# Editing a nanobody against an SH3 domain-containing protein

The target is an SH3 domain-containing protein from Rhodobacterales.

Target sequence, possibly a single domain: MGSHQVVADWDAAYDDPILLKEGEEFWLTGKTDNWDGYVWVWAKNQAGQEGWIPDNLANSIGSKTYATTDFSALELTCRQGEELHGRAETHGWVLCKNAVGLEGWVPAKNLKRIPNP

Starting nanobody, numbered sequentially along the chain: EVKLVESGGGLVQPGGSLRLSCAASGFKIRYFNMAWYRQTPGKQRDLVADITTDGTTNYGDSVKGRFTISRDNTKNTVYLQMNSLKPEDTAVYYCTAPETRDHLGDPGDEWWGQGTQVTVSS

The predicted pose of the binder on its target:
């Protein structure tokens, strides 16, 4: 939430990142990653999209796994000096919107919060 | 789908050469460190070579001077040129990528290809 300035470039590297809707069934592969002490899990959806999601988005009921909320794994390519609007933060990443309206995740360590009045 | 596919393995005489290729899909290798590992039957996987995003290379002691790792970011492909092959180089060779670009070093957290067999017969 709030304005951020990009202090190090970031490039989105995945070709078809996963999109999940709240309550949607999806599948975990068992791969996990530790990002600055936060746990991400690799997920696949019915459409064949894949991506890292925060571990708390997976609600396992019996043998099935459901998304607890809407989530897009889309990352935002950005360049040092850009001003971005932060809308959410989780697991060391900030969901940002740029000046042309594109939205995606950027590592929190690549951003500096801009003080407001 | 994130996927790594190795090719170029085969049967070769000692002193011969092979070039292995690893085609990546689902991600851009430009932003990831990449590596080759090999495994002989009954043994653990051993690092053969790795290459960083900025092109810095590292080699296992037994292959240094004989093998060369390289990348072609426009073809999304990693290569291993293997020269002066020895029977000891007989193994299945695997291409690997870390699951995130900032991930450092635990072998259980990487994407792996299916492997390609290299056989050097004396």
């Amino acid at each position: 939430m709030g304005s951020h300035q990009v202090v190090a470039d970031w490039d989105a590297a995945y070709d078809d990142p996963i999109l999940l809707k709240e309550g949607e069934e999806f599948w975990l592969t068992g791969k996990t990653d530790n990002w600055d002490g936060y746990v991400w899990v690799w997920a696949k959806n019915q459409a064949g999209q894949e991506g890292w999601i925060p571990d708390n988005l997976a609600n396992s009921i019996g043998s099935k796994t459901y998304a607890t909320t809407d989530f897009s794994a889309l990352e935002l390519t950005c360049r040092q000096g850009e001003e971005l609007h932060g809308r959410a933060e989780t697991h060391g990443w900030v969901l940002c919107k740029n000046a042309v309206g594109l939205e995606g995740w950027v590592p929190a360590k690549n951003l500096k919060r801009i003080p407001n009045p | 789908e994130v996927k790594l596919v190795e090719s170029g393995g085969g049967l070769v005489q000692p002193g011969g050469s092979l070039r292995l290729s690893c085609a990546a899909s689902g991600f851009k290798i430009r932003y990831f460190n990449m590596a080759w590992y090999r495994q002989t039957p009954g043994k653990q996987r051993d690092l053969v070579a790795d290459i960083t995003t900025d092109g810095t290379t590292n080699y296992g002691d037994s292959v240094k001077g004989r093998f060369t790792i390289s990348r072609d970011n426009t073809k999304n492909t990693v290569y291993l040129q293997m020269n002066s092959l020895k029977p000891e180089d007989t193994a299945v060779y695997y291409c690997t990528a870390p699951e995130t670009r900032d991930h450092l070093g635990d072998p259980g957290d990487e994407w792996w290809g299916q492997g390609t067999q290299v056989t050097v017969s004396s």

All structures and binding outcomes here were predicted by computation, and none was measured.

## 1. D102W

The CDR3 edit D102W was predicted to be severely damaging. The binder's Asp102 had rested against target Trp35 and formed a salt bridge with target Lys109. Tryptophan removed that charge and added bulk, either of which may have mattered, but the design could not be placed reliably on the target. The starting sequence remained the parent, the best design so far.

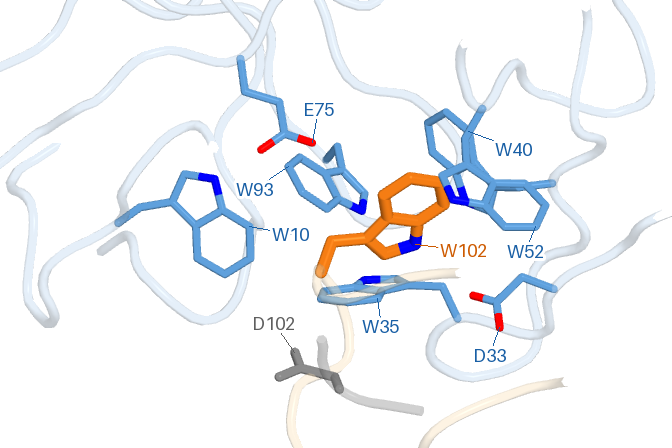
D102W laid onto the parent's pose, with the old side chain gray, the new one orange and target residues, including Trp10, Trp35 and Trp93, blue. In every panel, a dashed line is a polar contact in that particular model; the text goes by what most predictions agree on, which may be fewer bonds.

## 2. H103Y

H103Y, also in CDR3, was computed to be strongly unfavorable and was dropped. The binder's His103 had made no consistent contact with the target, and the tyrosine design had no dependable binding arrangement, so the contacts left the loss unexplained.

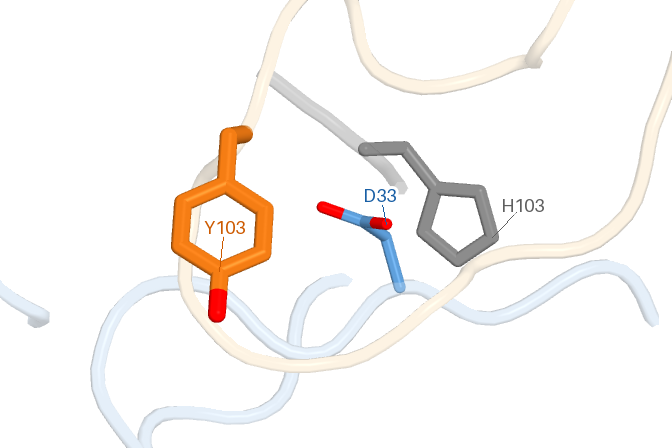
H103Y laid onto the parent's pose, near target Asp33.

## 3. Y31L

In CDR1, Y31L was predicted to be highly advantageous, and this design became the parent. Leucine touched target Asp11 and Ala13, just as tyrosine had. Elsewhere, binder Arg30 gained a salt bridge to target Asp11 and binder Val2 reached target Tyr14, while binder Asp102 left target Trp35. The smaller side chain may have let CDR1 settle better against this target loop.

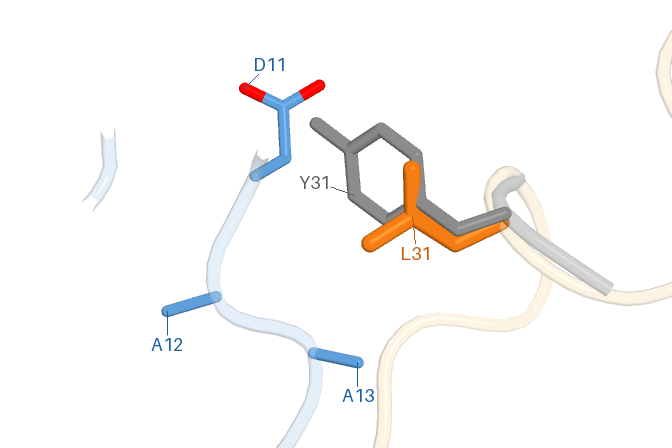
Y31L beside target Asp11, Ala12 and Ala13.

## 4. R30T

The neighboring edit R30T was computed to be unfavorable and was not kept. Binder Arg30 had paired with target Asp11, whereas the short, neutral threonine found no lasting partner. Losing that charge pair probably accounted for the decline.

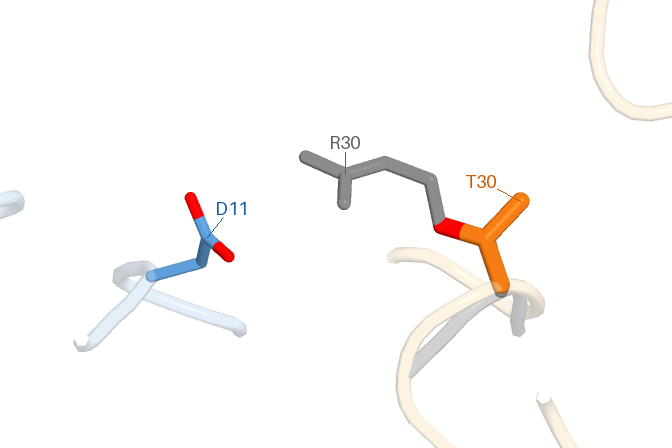
R30T near target Asp11.

## 5. H103Y

On the parent carrying Leu31, H103Y was predicted to be tolerated, with no real gain, so histidine stayed. Neither ring contacted the target consistently. The contrast with design 2 suggested that Y31L had made the modelled complex less sensitive to this CDR3 edit.

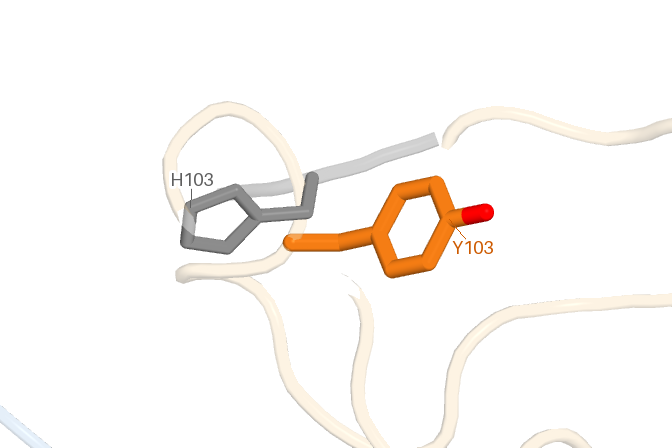
H103Y, with no target residue close enough to be drawn.

## 6. W111S

W111S, at the end of CDR3, was computed to be roughly neutral and was not adopted. Tryptophan had lain against target Lys31, Trp42 and Trp52; serine held none of them, and the binder shifted. Binder His103 reached target Trp10, and binder Leu104 met target Trp35 and Trp40. In exchange, binder Glu1, Glu99 and Arg101 lost interactions with target Glu50, Trp52 and Glu75, respectively. Gains and losses apparently balanced.

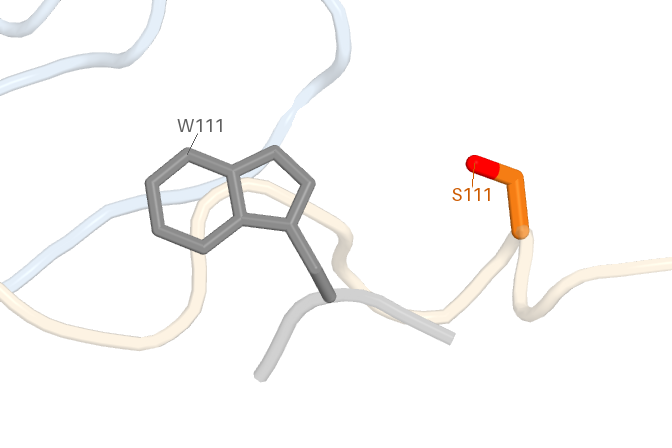
W111S with the parent laid onto the new pose and no target residue near enough to show.

## 7. E99L

The CDR3 edit E99L was predicted to be advantageous and was carried forward. Glutamate had leaned on target Lys31 and Trp52, with a salt bridge to the former and a backbone hydrogen bond to the latter. Leucine touched both residues without either bond. A nonpolar side chain may have suited the tryptophan ring and lysine's hydrocarbon stem better, since partly burying a charge can cost more than a salt bridge repays.

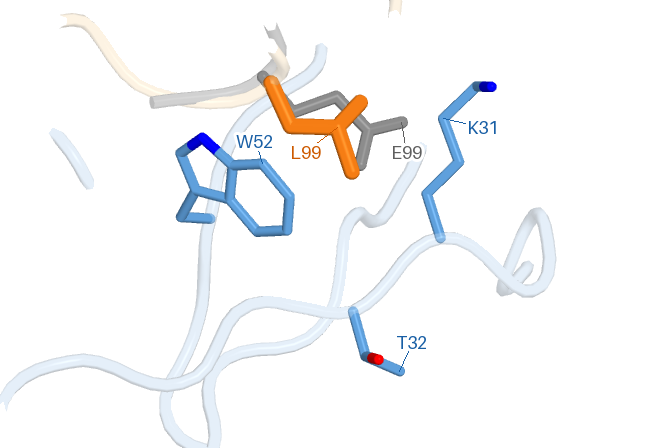
E99L among target Lys31, Thr32 and Trp52.

## 8. R101Y

R101Y in CDR3 was computed to be unfavorable, leaving the parent unchanged. Arginine had touched target Trp10, hydrogen-bonded to the backbone of target Asp11 and formed a salt bridge with target Glu75. Tyrosine instead sat among target Trp35, Trp40, Trp52 and Trp93, with a hydrogen bond to Trp93 and a backbone hydrogen bond to target Asp33. Other contacts rearranged too, including binder Leu99 leaving target Lys31. Reaching the aromatic cluster was evidently not enough.

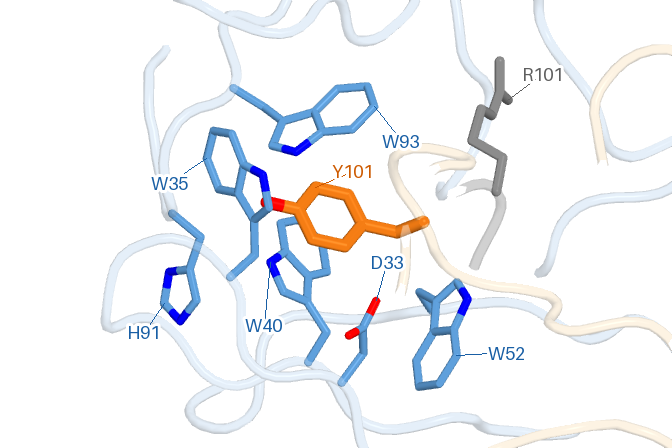
R101Y with the parent laid onto the new pose, among target Asp33, Trp35, Trp40, Trp52 and Trp93.

## 9. R101H

At the same position, R101H was predicted to be tolerated, and the parent kept arginine. Histidine gave up the same partners as tyrosine and made the same contacts with target Asp33 and the tryptophan cluster. The missing salt bridge alone therefore could not explain design 8. Perhaps the smaller ring fitted more easily, but its direct contacts did not distinguish the two.

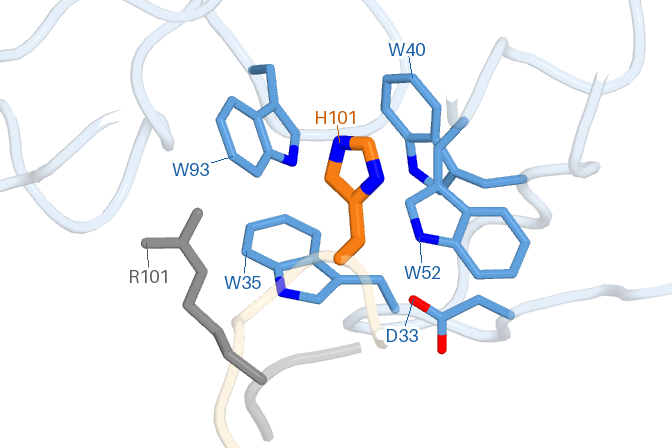
R101H with the parent laid onto the new pose, beside target Asp33, Trp35, Trp40, Trp52 and Trp93.

## 10. T100R

Little change was computed for T100R in CDR3, so threonine stayed. Arginine preserved threonine's contacts with target Asp33 and Trp52, reached target Trp35 and added a salt bridge to Asp33. Meanwhile, binder Asp102 lost its salt bridge to target Lys109, so one charge pair may simply have replaced another.

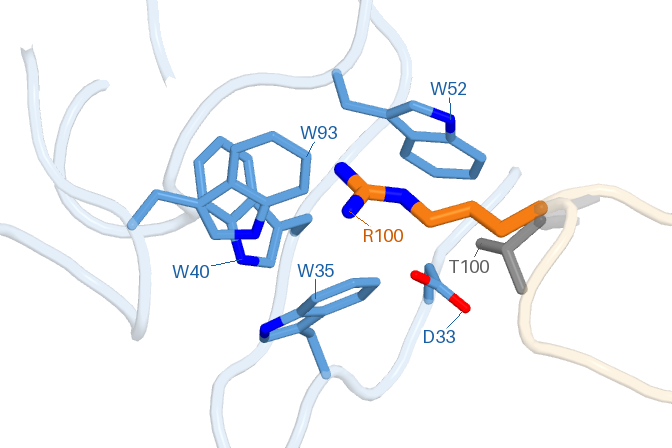
T100R near target Asp33, Trp35 and Trp52.

## 11. W111S

With Leu99 now in the binder, W111S was predicted to be advantageous, giving a new parent. Tryptophan's contacts with target Lys31 and Trp42 gave way to a backbone hydrogen bond from serine to Lys31. Binder Thr100 and Arg101 gained backbone hydrogen bonds to target Trp52 and Asp33, respectively, and binder Val2 replaced Glu1 against target Glu50. Binder Arg30 lost its salt bridge, and binder Leu99 its packing against target Trp52.

Removing the large ring may have let the CDR3 backbone sit better against the target's strands. Only E99L separated this design from design 6, so the predicted benefit depended on that edit.

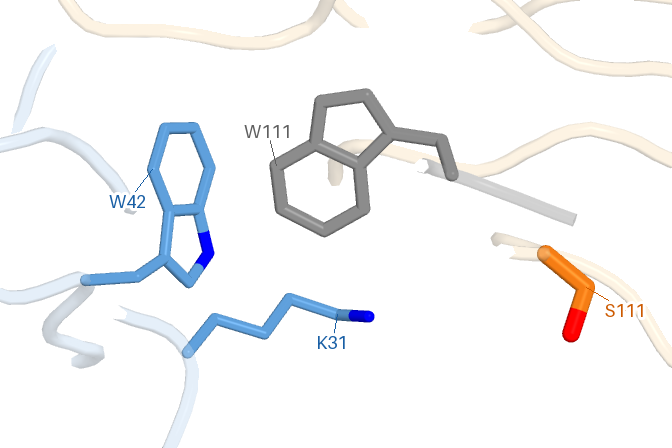
W111S beside target Lys31 and Trp42.

## 12. D102W

On this parent, D102W was computed to be strongly unfavorable and was discarded. Aspartate had nestled against target Trp10 and Trp35, hydrogen-bonding to the latter. Tryptophan touched target Trp35 and Lys109 without that bond, although binder Arg30 regained its salt bridge to target Asp11. Together with design 1, this suggested that a small acidic residue suited the site better than a large aromatic one.

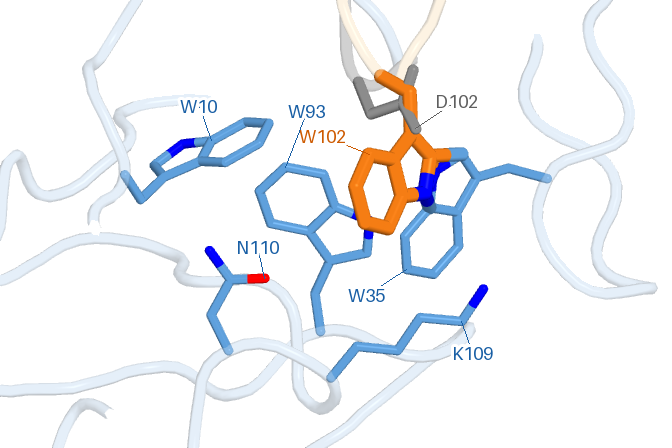
D102W among target Trp10, Trp35, Trp93 and Lys109.

## 13. T100P

T100P was predicted to be severely damaging and was not retained. Proline kept threonine's contact with target Asp33 and added target Trp35, but lost the backbone hydrogen bond to target Trp52. Binder Arg101 traded interactions with target Asp33, Trp35 and Trp40 for Trp10 and Asp11. Proline restricts the backbone and lacks an amide hydrogen, which could explain why it was costly where arginine had earlier been tolerated.

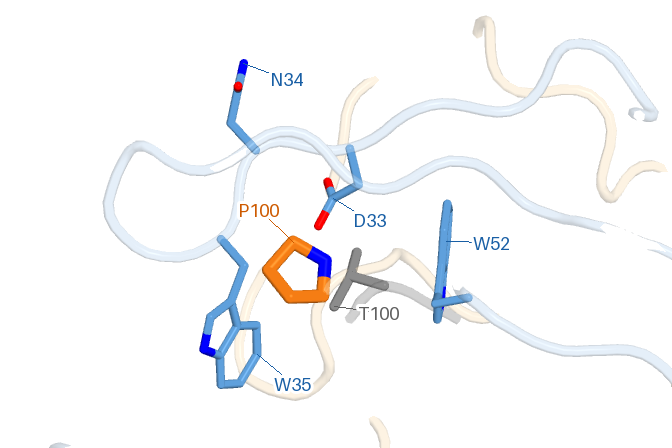
T100P beside target Asp33, Asn34, Trp35 and Trp52.

## 14. S111Y

S111Y was computed to be unfavorable, and serine remained. Tyrosine exchanged the backbone hydrogen bond to target Lys31 for a hydrogen bond to target Glu50. Binder Arg30 recovered its salt bridge and binder Leu99 met target Trp42, but binder Asp102 lost its contact with target Trp10 and its bond to target Trp35. As with tryptophan, a bulky ring here seemed to hinder a CDR3 containing Leu99.

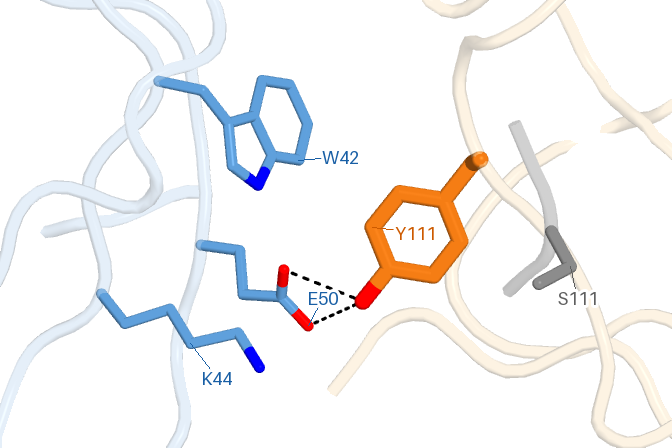
S111Y with the parent laid onto the new pose, near target Trp42, Lys44 and Glu50.

## 15. L99T

L99T was predicted to be highly damaging, so leucine stayed. It had pressed against target Tyr14 and made a backbone hydrogen bond to target Trp52, whereas threonine only grazed target Asp33 and Trp52. The binder shifted, and its Thr100 and Arg101 lost their backbone bonds to those same two residues. Threonine, shorter and more polar, probably could not anchor the loop as leucine had.

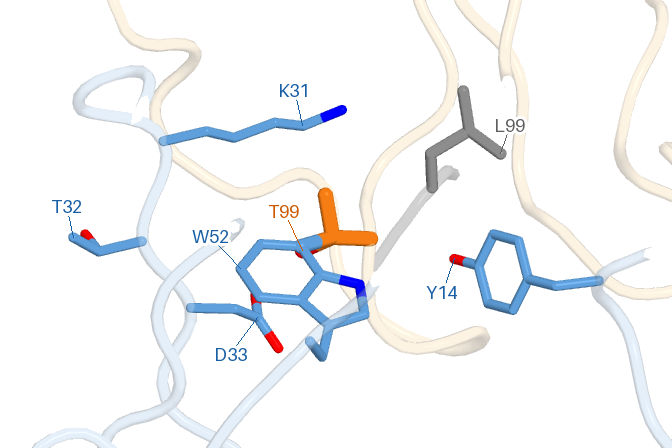
L99T among target Tyr14, Lys31, Asp33 and Trp52.

## 16. F32Y

In CDR1, F32Y was computed to be strongly unfavorable and was set aside. Tyrosine retained phenylalanine's contact with target Ala13 and added a hydrogen bond to target Tyr14, so the contacts did not explain the decline. Crowding or burial of the hydroxyl might have outweighed the new bond.

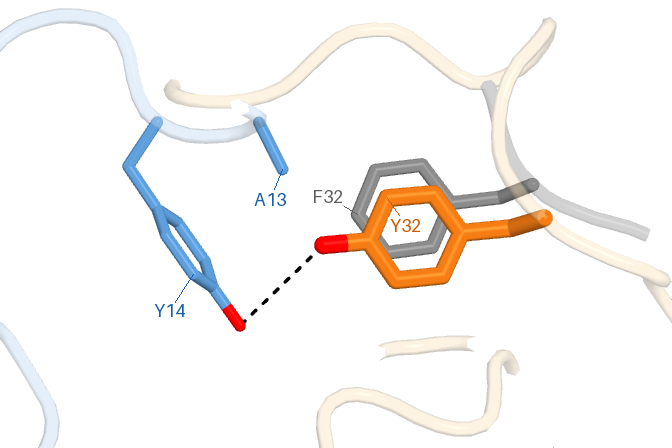
F32Y beside target Ala13 and Tyr14.

## What this target wants from a binder

The best overall was design 11, which carried Y31L, E99L and W111S and was predicted to be far more favorable than the start.

Its sequence: EVKLVESGGGLVQPGGSLRLSCAASGFKIRLFNMAWYRQTPGKQRDLVADITTDGTTNYGDSVKGRFTISRDNTKNTVYLQMNSLKPEDTAVYYCTAPLTRDHLGDPGDESWGQGTQVTVSS

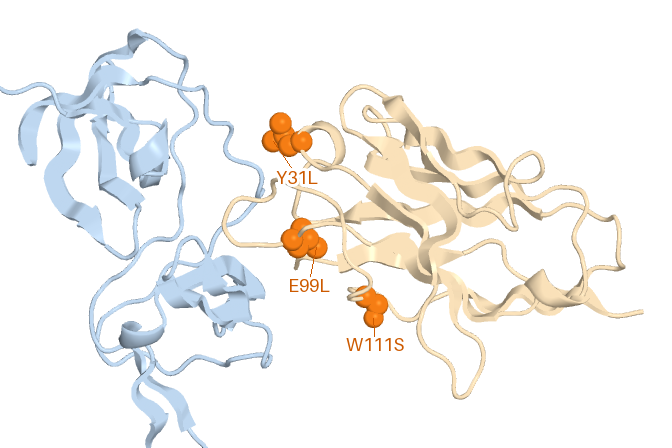
The whole final complex, with the target pale blue, the binder pale orange and the side chains changed by Y31L, E99L and W111S as orange spheres.

Along the target loop from Asp11 to Asp15, the predictions favored nonpolar CDR1 side chains: Leu31 and Phe32, each much preferred to tyrosine. Binder Gly26, Phe27 and Lys28 also held this loop, while binder Val2, Glu110 and Trp112 covered the patch of target Lys31, Trp42 and Glu50, although none of these was varied.

Against the target's tryptophan-rich surface, the predictions favored a CDR3 held by backbone hydrogen bonds, with hydrophobic Leu99, small acidic Asp102 and, once Leu99 was present, compact Ser111. On earlier parents, binder position 100 accepted threonine or arginine, and position 101 arginine or histidine. The predictions argued against threonine at 99, proline at 100, tyrosine at 101, tryptophan at 102 and large rings at 111 alongside Leu99. Although the target surface was aromatic, no edit that introduced an aromatic residue improved predicted binding.